Q: The target is a PadR family transcriptional regulator from the Terrabacteria group.

Target sequence: MDNQLKKGFLETCVLANLKKADSYGYKIIQEITPLIKTSESTLYPVLRRLEDKKLVSTYSKEYNGRLRKYYQLTATGNKKLNEFKKEAEHITHIMDYILEKGGPYE

Starting nanobody, numbered sequentially: QVQLVEYGGGSVQAGGYLRLSCVASGSQFQDFIAGWYRQAPGKERELVASIASGDSPNYADSVKGRFTISRDNAKNTVYLQMNSLKPEDTAVYYCAAVDGDDEGAQYWGQGTQVTVSS

Folding the sequences together gives this model.
Amino acid sequence: MDNQLKKGFLETCVLANLKKADSYGYKIIQEITPLIKTSESTLYPVLRRLEDKKLVSTYSKEYNGRLRKYYQLTATGNKKLNEFKKEAEHITHIMDYILEKGGPYE
Amino acid sequence: QVQLVEYGGGSVQAGGYLRLSCVASGSQFQDFIAGWYRQAPGKERELVASIASGDSPNYADSVKGRFTISRDNAKNTVYLQMNSLKPEDTAVYYCAAVDGDDEGAQYWGQGTQVTVSS
Repeated sequence: MDNQLKKGFLETCVLANLKKADSYGYKIIQEITPLIKTSESTLYPVLRRLEDKKLVSTYSKEYNGRLRKYYQLTATGNKKLNEFKKEAEHITHIMDYILEKGGPYE
Repeated sequence: QVQLVEYGGGSVQAGGYLRLSCVASGSQFQDFIAGWYRQAPGKERELVASIASGDSPNYADSVKGRFTISRDNAKNTVYLQMNSLKPEDTAVYYCAAVDGDDEGAQYWGQGTQVTVSS
């Protein structure tokens, strides 16, 4: 997969992951890896960019006697995710055509 | 390696206030999770307040509404404003910081004594 395309999908995957519940970096990696091969060195710059853009926010809580950083989807981040979902519906129709899945041309 | 140094401890009367500061060196603090812990004699160390790189601080129930944690990333400093102090707040206060999420090392300061007299 092209690196620029992968970067855009990673950002959206993170937003979608946080829509379900607040999370932390290692858990996000574990949950996204089945969809897109990724690593800490790839993911943490993505999380920083999302925070800088205010699409996610962060807070801290203690877990097992240690501080842990949590990520939370913001209202702006949720709007961005919804915009992507609308584009994805159009892309899905195009992909169905390319992959020869049903419809009048089949 | 990160080094943490606490300032601002001392003795005050009940109802008084103190402001603690924690200065970090050896790394940029802006990406760290920072927090204040305290340990009273004969008790376990407990988290009092914490703050991530974002703007949503977290507080123990016993200090909520009285204590405020804040950070100044330009000065590599985290503050704990302690208002309406009670004798039960008497403890050694420790600054803590974590580089990263849950996999990084947690660093500790040497602690500063806070004593609240009735």

All structures and outcomes here are model predictions, and none has been checked by experiment.

Round 1 edits CDR3 with A96D, V98F, D102N and G104S. A96 grazes the target's L67 and V98 rests against it. The backbones of D102 and G104 hydrogen-bond to target R66, while D102 also contacts Y24 and forms a salt bridge with R68. What happens?

A: The variant is a poorer predicted binder, with no reliable placement on the target. Removing a salt bridge while crowding L67 may contribute, but the four edits cannot be separated.

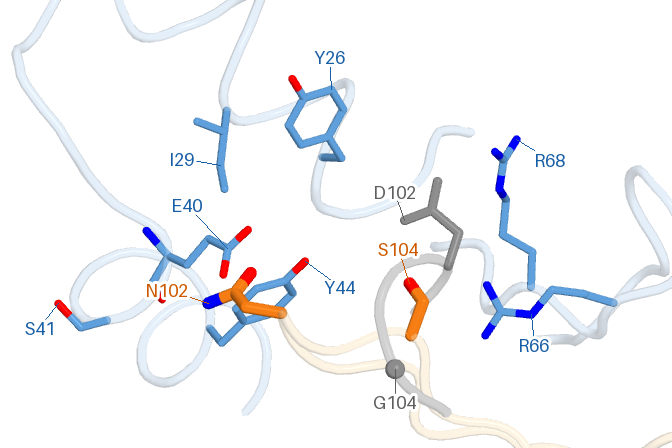
D102N and G104S overlaid near target R66 and R68, with old side chains gray, new ones orange and target residues blue. Each close-up shows one of several predicted models, with close polar atoms joined by dashes; the text goes by what most predictions agree on, which may be fewer bonds.

Q: Round 2 combines S50F, I51Y and A52L in CDR2 with V98Y. S50 and the I51 backbone hydrogen-bond to target S60, A52 lies against target T58 and Y59, and V98 meets L67.

A: The modelled interface deteriorates, leaving the docking uncertain. CDR2 lies close along a target strand, where there may be little room for so much bulk.

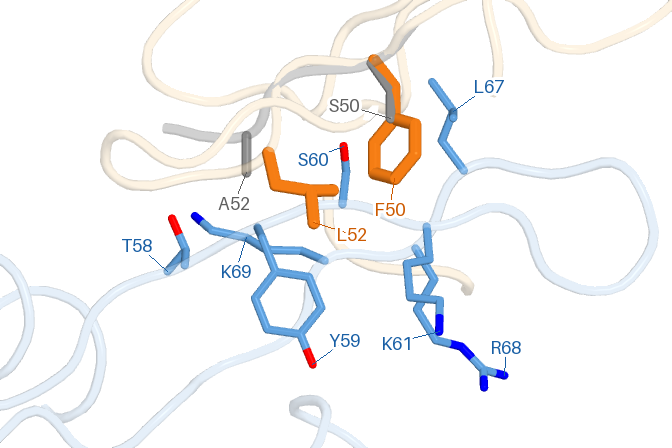
A52L and S50F overlaid beside target T58, Y59 and S60.

Q: Round 3 adds arginines: S56R, V98R and G104R. The old residues contact target Y59, L67 and R66, respectively.

A: These are predicted to destabilize the complex, and no clear arrangement emerges. The target strand already carries R66, R68 and K69, so it may repel additional positive charge.

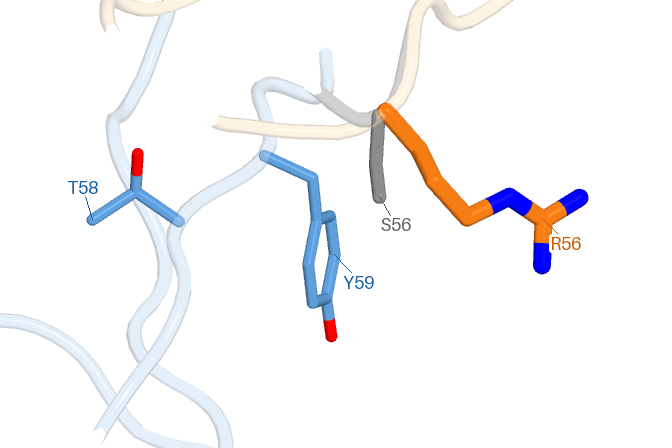
S56R overlaid near target T58 and Y59.

Q: Round 4 pairs I33S in CDR1 with V98E. Both old residues touch target L67, and I33 also reaches R68 and K69.

A: This is a poorer predicted binder, without a dependable binding mode. Both edits make a hydrophobic side chain polar, probably depriving L67 of its nonpolar cover.

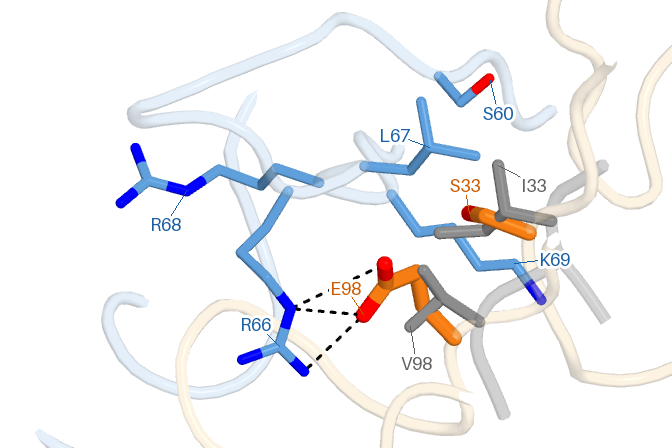
I33S and V98E around target L67, R68 and K69.

Q: Round 5 tries S50Y and D101S. S50 hydrogen-bonds to target S60, and D101 sits against target Y44 and K69.

A: The modelled interface deteriorates and has no well-defined geometry, so the starting design remains the baseline. A ring may not fit the serine's space, though D101S could also contribute.

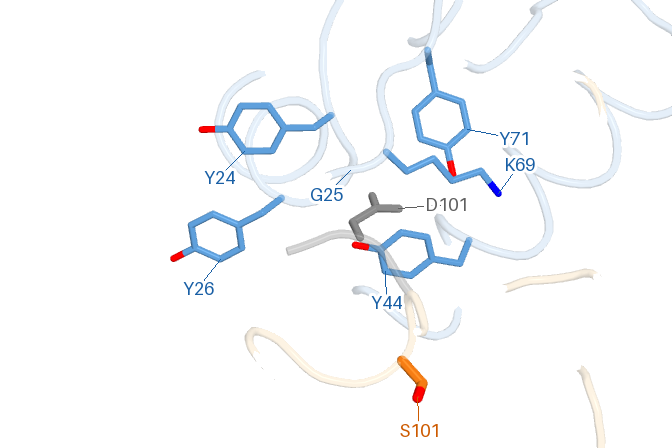
D101S overlaid near target Y44 and K69.

Q: Round 6 brings N58S in CDR2 and A105P in CDR3. N58 brushes target S60 and K61, while A105 has no consistent partner.

A: The pair is predicted to stabilize the complex and becomes the baseline. S58 and P105 only skim target S60 and R66. Elsewhere, the backbones of binder D31 and D99 gain hydrogen bonds to target K69 and R66, and I33 reaches S60, while binder Y37 loses target E62 and D102 loses Y24. Proline may stiffen CDR3 helpfully, but the direct contacts explain little.

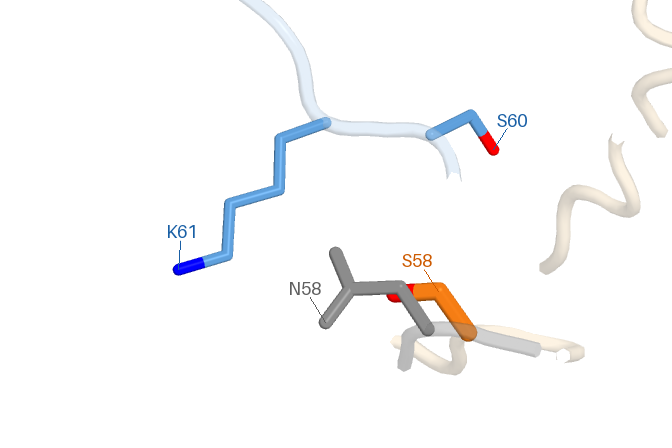
N58S beside target S60 and K61.

Q: Round 7 makes I33V, A52T, S53D and S56T. I33 touches target S60 and L67 through K69. A52 and S56 meet target T58 and Y59, and S53 hydrogen-bonds to target E51, T58 and K69.

A: The result is a better predicted binder, and all four edits carry forward. D53 forms salt bridges with target R48 and K69, which plausibly outweigh repulsion from nearby E51. V33 keeps L67 and K69, T52 adds S60, and T56 only grazes T58. Binder Y37 also regains target E62, although G54 loses its backbone hydrogen bonds.

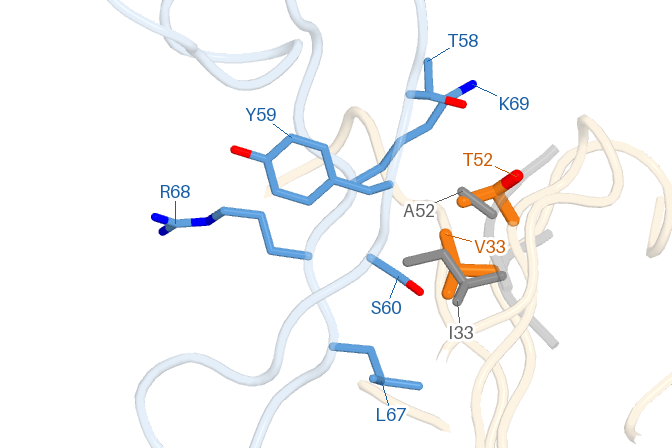
I33V and A52T against target Y59, S60, L67 and K69.

Q: Round 8 tries T56R, D101E and G104E. T56 skims target T58, and the G104 backbone bonds to R66. D101 now nestles among target G25, Y26, Y44 and Y71, hydrogen-bonding to the last three.

A: The modelled interface deteriorates sharply, and the nanobody finds no convincing position. One possibility is that the backbone at 104 needs glycine's freedom to meet R66.

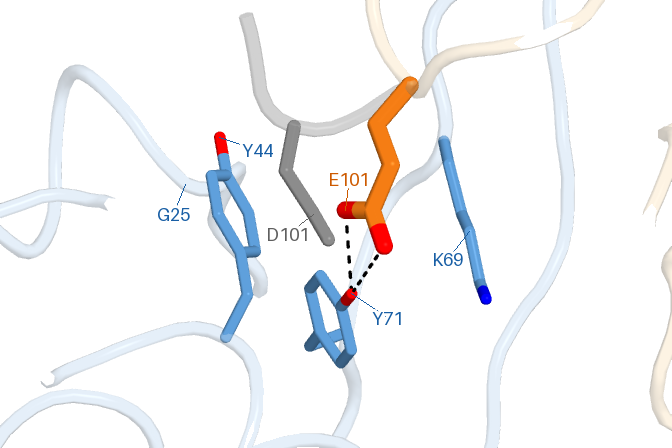
D101E near target G25, Y44 and Y71.

Q: Round 9 combines G35D in CDR1 with V98E, G100A and E103Y. G35 brushes target L67, and V98 contacts R66 and L67. G100 pairs with the backbone of target K69, while E103 rests on Y26 and forms a salt bridge with R68.

A: This is a much poorer predicted binder, whose placement is unresolved. Two acids beside hydrophobic L67 are a likely liability, since burying an unpaired charge is costly.

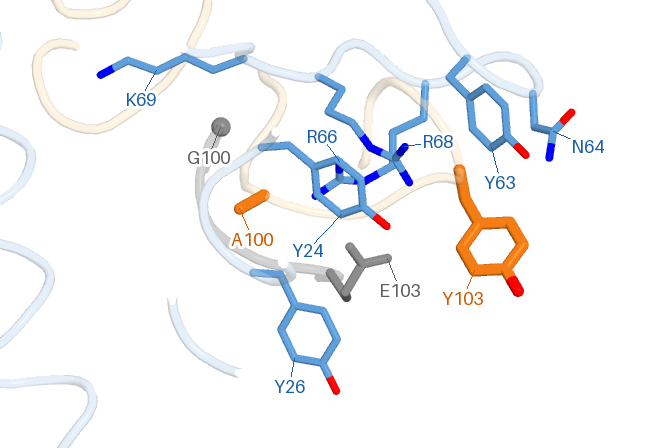
E103Y and G100A overlaid near target Y26, R68 and K69.

Q: Round 10 introduces T52V, D53W, D99W and D101L. T52 lies along target T58 through S60, D53 pairs with R48 and K69, and the D99 backbone bonds to R66. D101 has its hydrogen bonds to target Y26, Y44 and Y71.

A: The set is predicted to destabilize the complex. V52 adds target K69, W53 merely leans on R48, and W99 has no lasting partner. L101 touches target G25, E40 and Y44, with a backbone bond to E40. Losing D53's salt bridges may matter, even though binder D102 gains one with target R68.

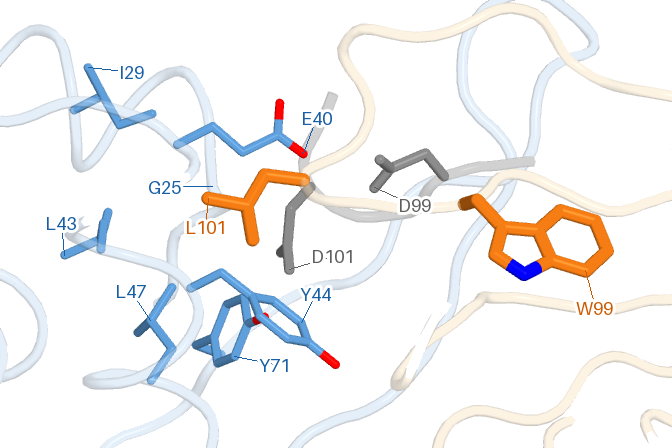
D101L and D99W near target G25, E40 and Y44.

Q: Round 11 tries D31I in CDR1, S58N and P105D. D31 has a salt bridge with target R48, S58 grazes S60, and P105 has no regular contact.

A: Predicted binding is essentially unchanged, so the baseline stays. I31 loses the salt bridge, N58 hydrogen-bonds to the backbone of target S60, and D105 skims R66. Gains and losses may cancel, or these positions may simply be tolerant.

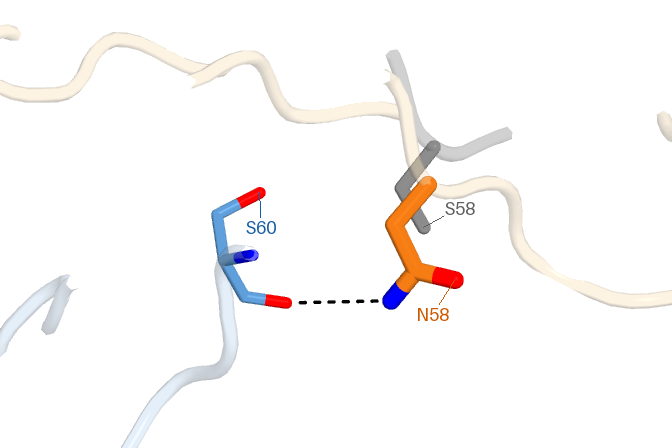
S58N beside target S60.

Q: Round 12 pairs S50F with V98S. Both old residues touch target L67, while S50 also hydrogen-bonds to S60 and V98 contacts R66.

A: The modelled interface deteriorates greatly, with no trustworthy docking. Phenylalanine cannot make serine's side-chain hydrogen bond, and serine offers less nonpolar surface than valine. Either could undermine the fit around L67.

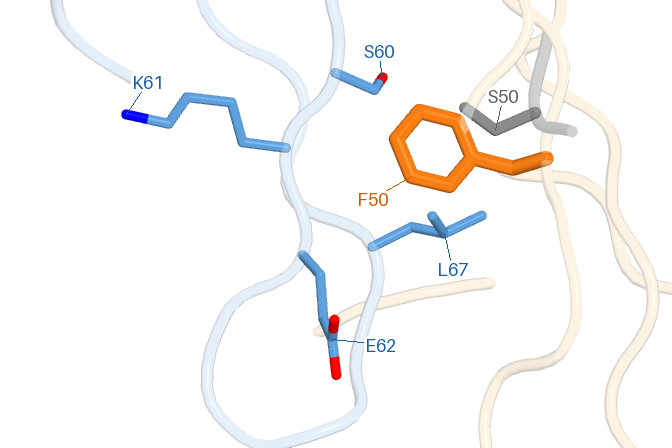
S50F near target S60, E62 and L67.

Q: Round 13 makes G54T, G100I and D101R. G54 brushes target E51, G100 pairs with the K69 backbone, and D101 sits among target G25, Y26, Y44 and Y71.

A: The modelled interface improves, giving a new baseline. T54 touches and hydrogen-bonds to target E51. I100 lies against K69 and bonds to Y44 through its backbone, while R101 rests on Y44. Binder Q106 also gains side-chain contact with target L67. The new contacts apparently compensate for D101's lost hydrogen bonds, though no single edit can take the credit.

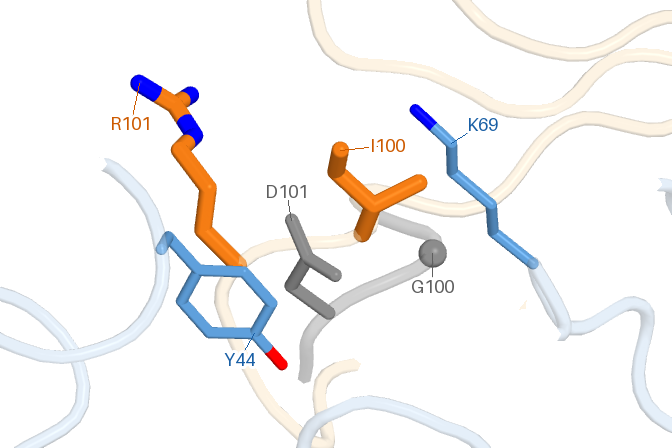
D101R and G100I beside target Y44 and K69, with the earlier binder overlaid.

Q: Round 14 combines S50F, T54H, R101L and Q106Y. S50 and T54 hydrogen-bond to target S60 and E51, and R101 rests on Y44. Q106 contacts target R66 and L67, bonding to the L67 backbone.

A: These are predicted to destabilize the complex severely, and no credible arrangement remains. Three small or flexible hydrogen-bonding residues become rings. Every aromatic tried at 50 accompanies a decline, which suggests a tight space.

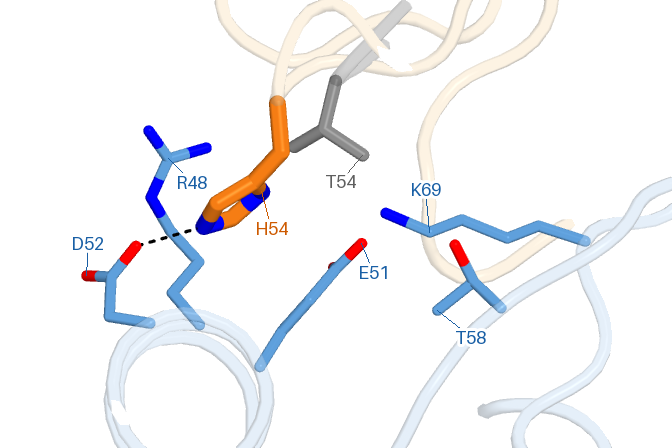
T54H near target R48, E51 and T58.

Q: Round 15 tries Q30S and D31L in CDR1, plus D99N. Neither Q30 nor D31 now holds a target contact, and D99 only grazes target R66.

A: The modelled interface holds about level, and the edits are not kept. S30 and L31 stay unengaged, and N99 still grazes R66, so these side chains probably contribute little.

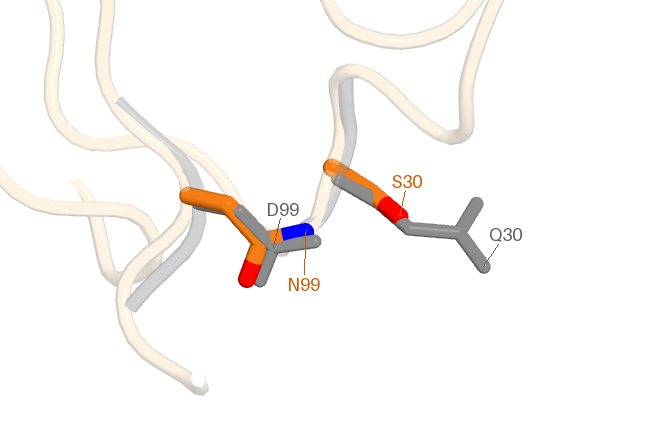
D99N and Q30S, with no target residue close enough to show.

Q: Round 16 pairs D99N with P105R. D99 skims target R66, and P105 has no settled partner.

A: This is a comparable predicted binder, so the baseline stands. N99 loses touch with target R66 as R105 brushes it, and binder V98 and D102 also lose R66. E103 trades its salt bridge with target R68 for a hydrogen bond to the Y26 backbone, suggesting that the loop can exchange some contacts cheaply.

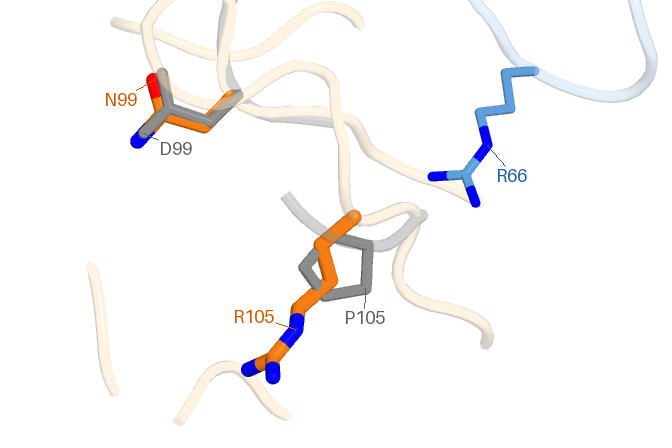
D99N and P105R near target R66.

Q: Round 17 makes V33A, I100E, D102R and E103W. V33 touches target L67 and K69, and I100 meets Y44 and K69. The D102 backbone bonds to target R66, while E103 contacts Y26 and pairs with R68.

A: The variant is a far poorer predicted binder. E100 adds hydrogen bonds to the backbone of target R68 and K69, and W103 spreads over G25, Y26, E40 and R68. However, A33 scarcely reaches L67, R102 only grazes E40, and the R68 salt bridge disappears. Thinner cover on L67 and an arginine near a basic strand may outweigh the gains.

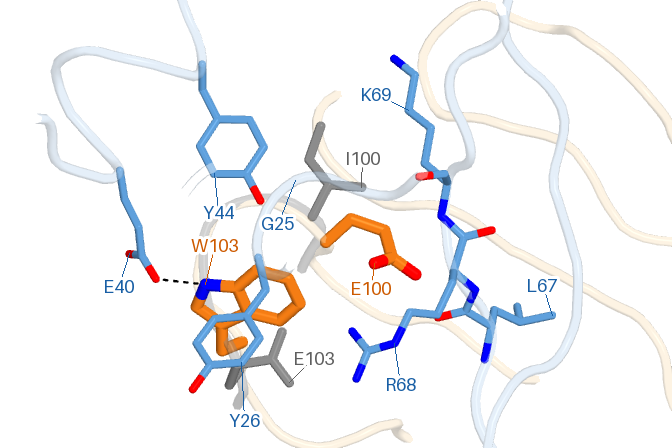
E103W and I100E near target Y26, Y44, R68 and K69.

Q: Round 18 tries A34K in CDR1, D53L and T54I. A34 brushes target L67, D53 forms a salt bridge with K69, and T54 hydrogen-bonds to E51.

A: The modelled interface deteriorates markedly, and the nanobody's position becomes uncertain. Neither leucine nor isoleucine can supply those polar side-chain interactions, and lysine may disrupt the packing near L67.

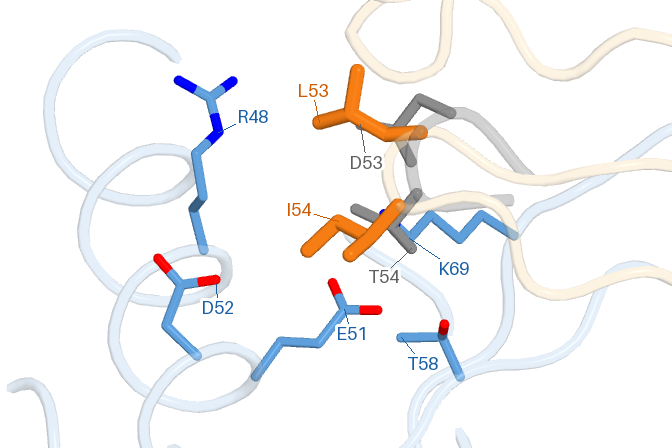
T54I and D53L near target R48, E51 and K69.

Q: Which design is best overall?

A: The round 13 design, carrying I33V, A52T, S53D, G54T, S56T, N58S, G100I, D101R and A105P. It is a far better predicted binder than the start, although confidence in its interface is only moderate.

Final sequence: QVQLVEYGGGSVQAGGYLRLSCVASGSQFQDFVAGWYRQAPGKERELVASITDTDTPSYADSVKGRFTISRDNAKNTVYLQMNSLKPEDTAVYYCAAVDIRDEGPQYWGQGTQVTVSS

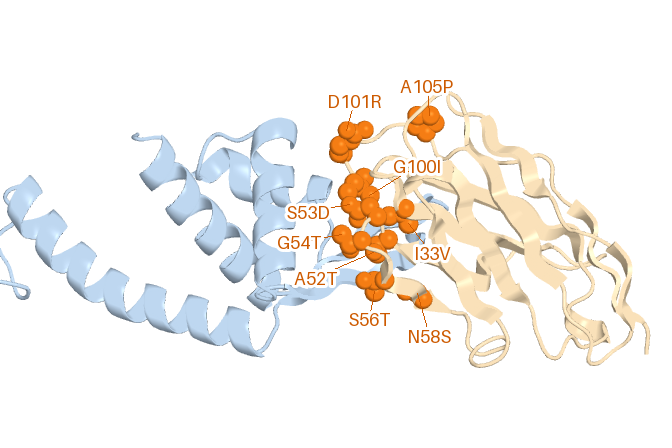
The final complex, with the target pale blue, the binder pale orange and side chains that differ from the start as orange spheres.

Q: What does this target want from a binder?

A: The predictions favor modest hydrophobic side chains around target L67, supplied by V33 and V98 alongside framework L47 and Y37, which also hydrogen-bonds to target E62. In CDR2 they favor small polar residues: S50 for target S60, T52 along Y59 and S60, an acid at 53 for K69, and T54 for E51. In CDR3, I100 and R101 cover target K69 and Y44, and E103 meets Y26 and R68. The backbones of D102 and G104 hold target R66, while Q106 bonds to the L67 backbone.

Binder positions 30, 31, 99 and 105 appear tolerant. The predictions disfavor aromatics at 50, hydrophobic residues at 53, charges beside target L67, and every replacement tried for V98 or G104. Because edits always come in groups, each of these preferences remains an inference.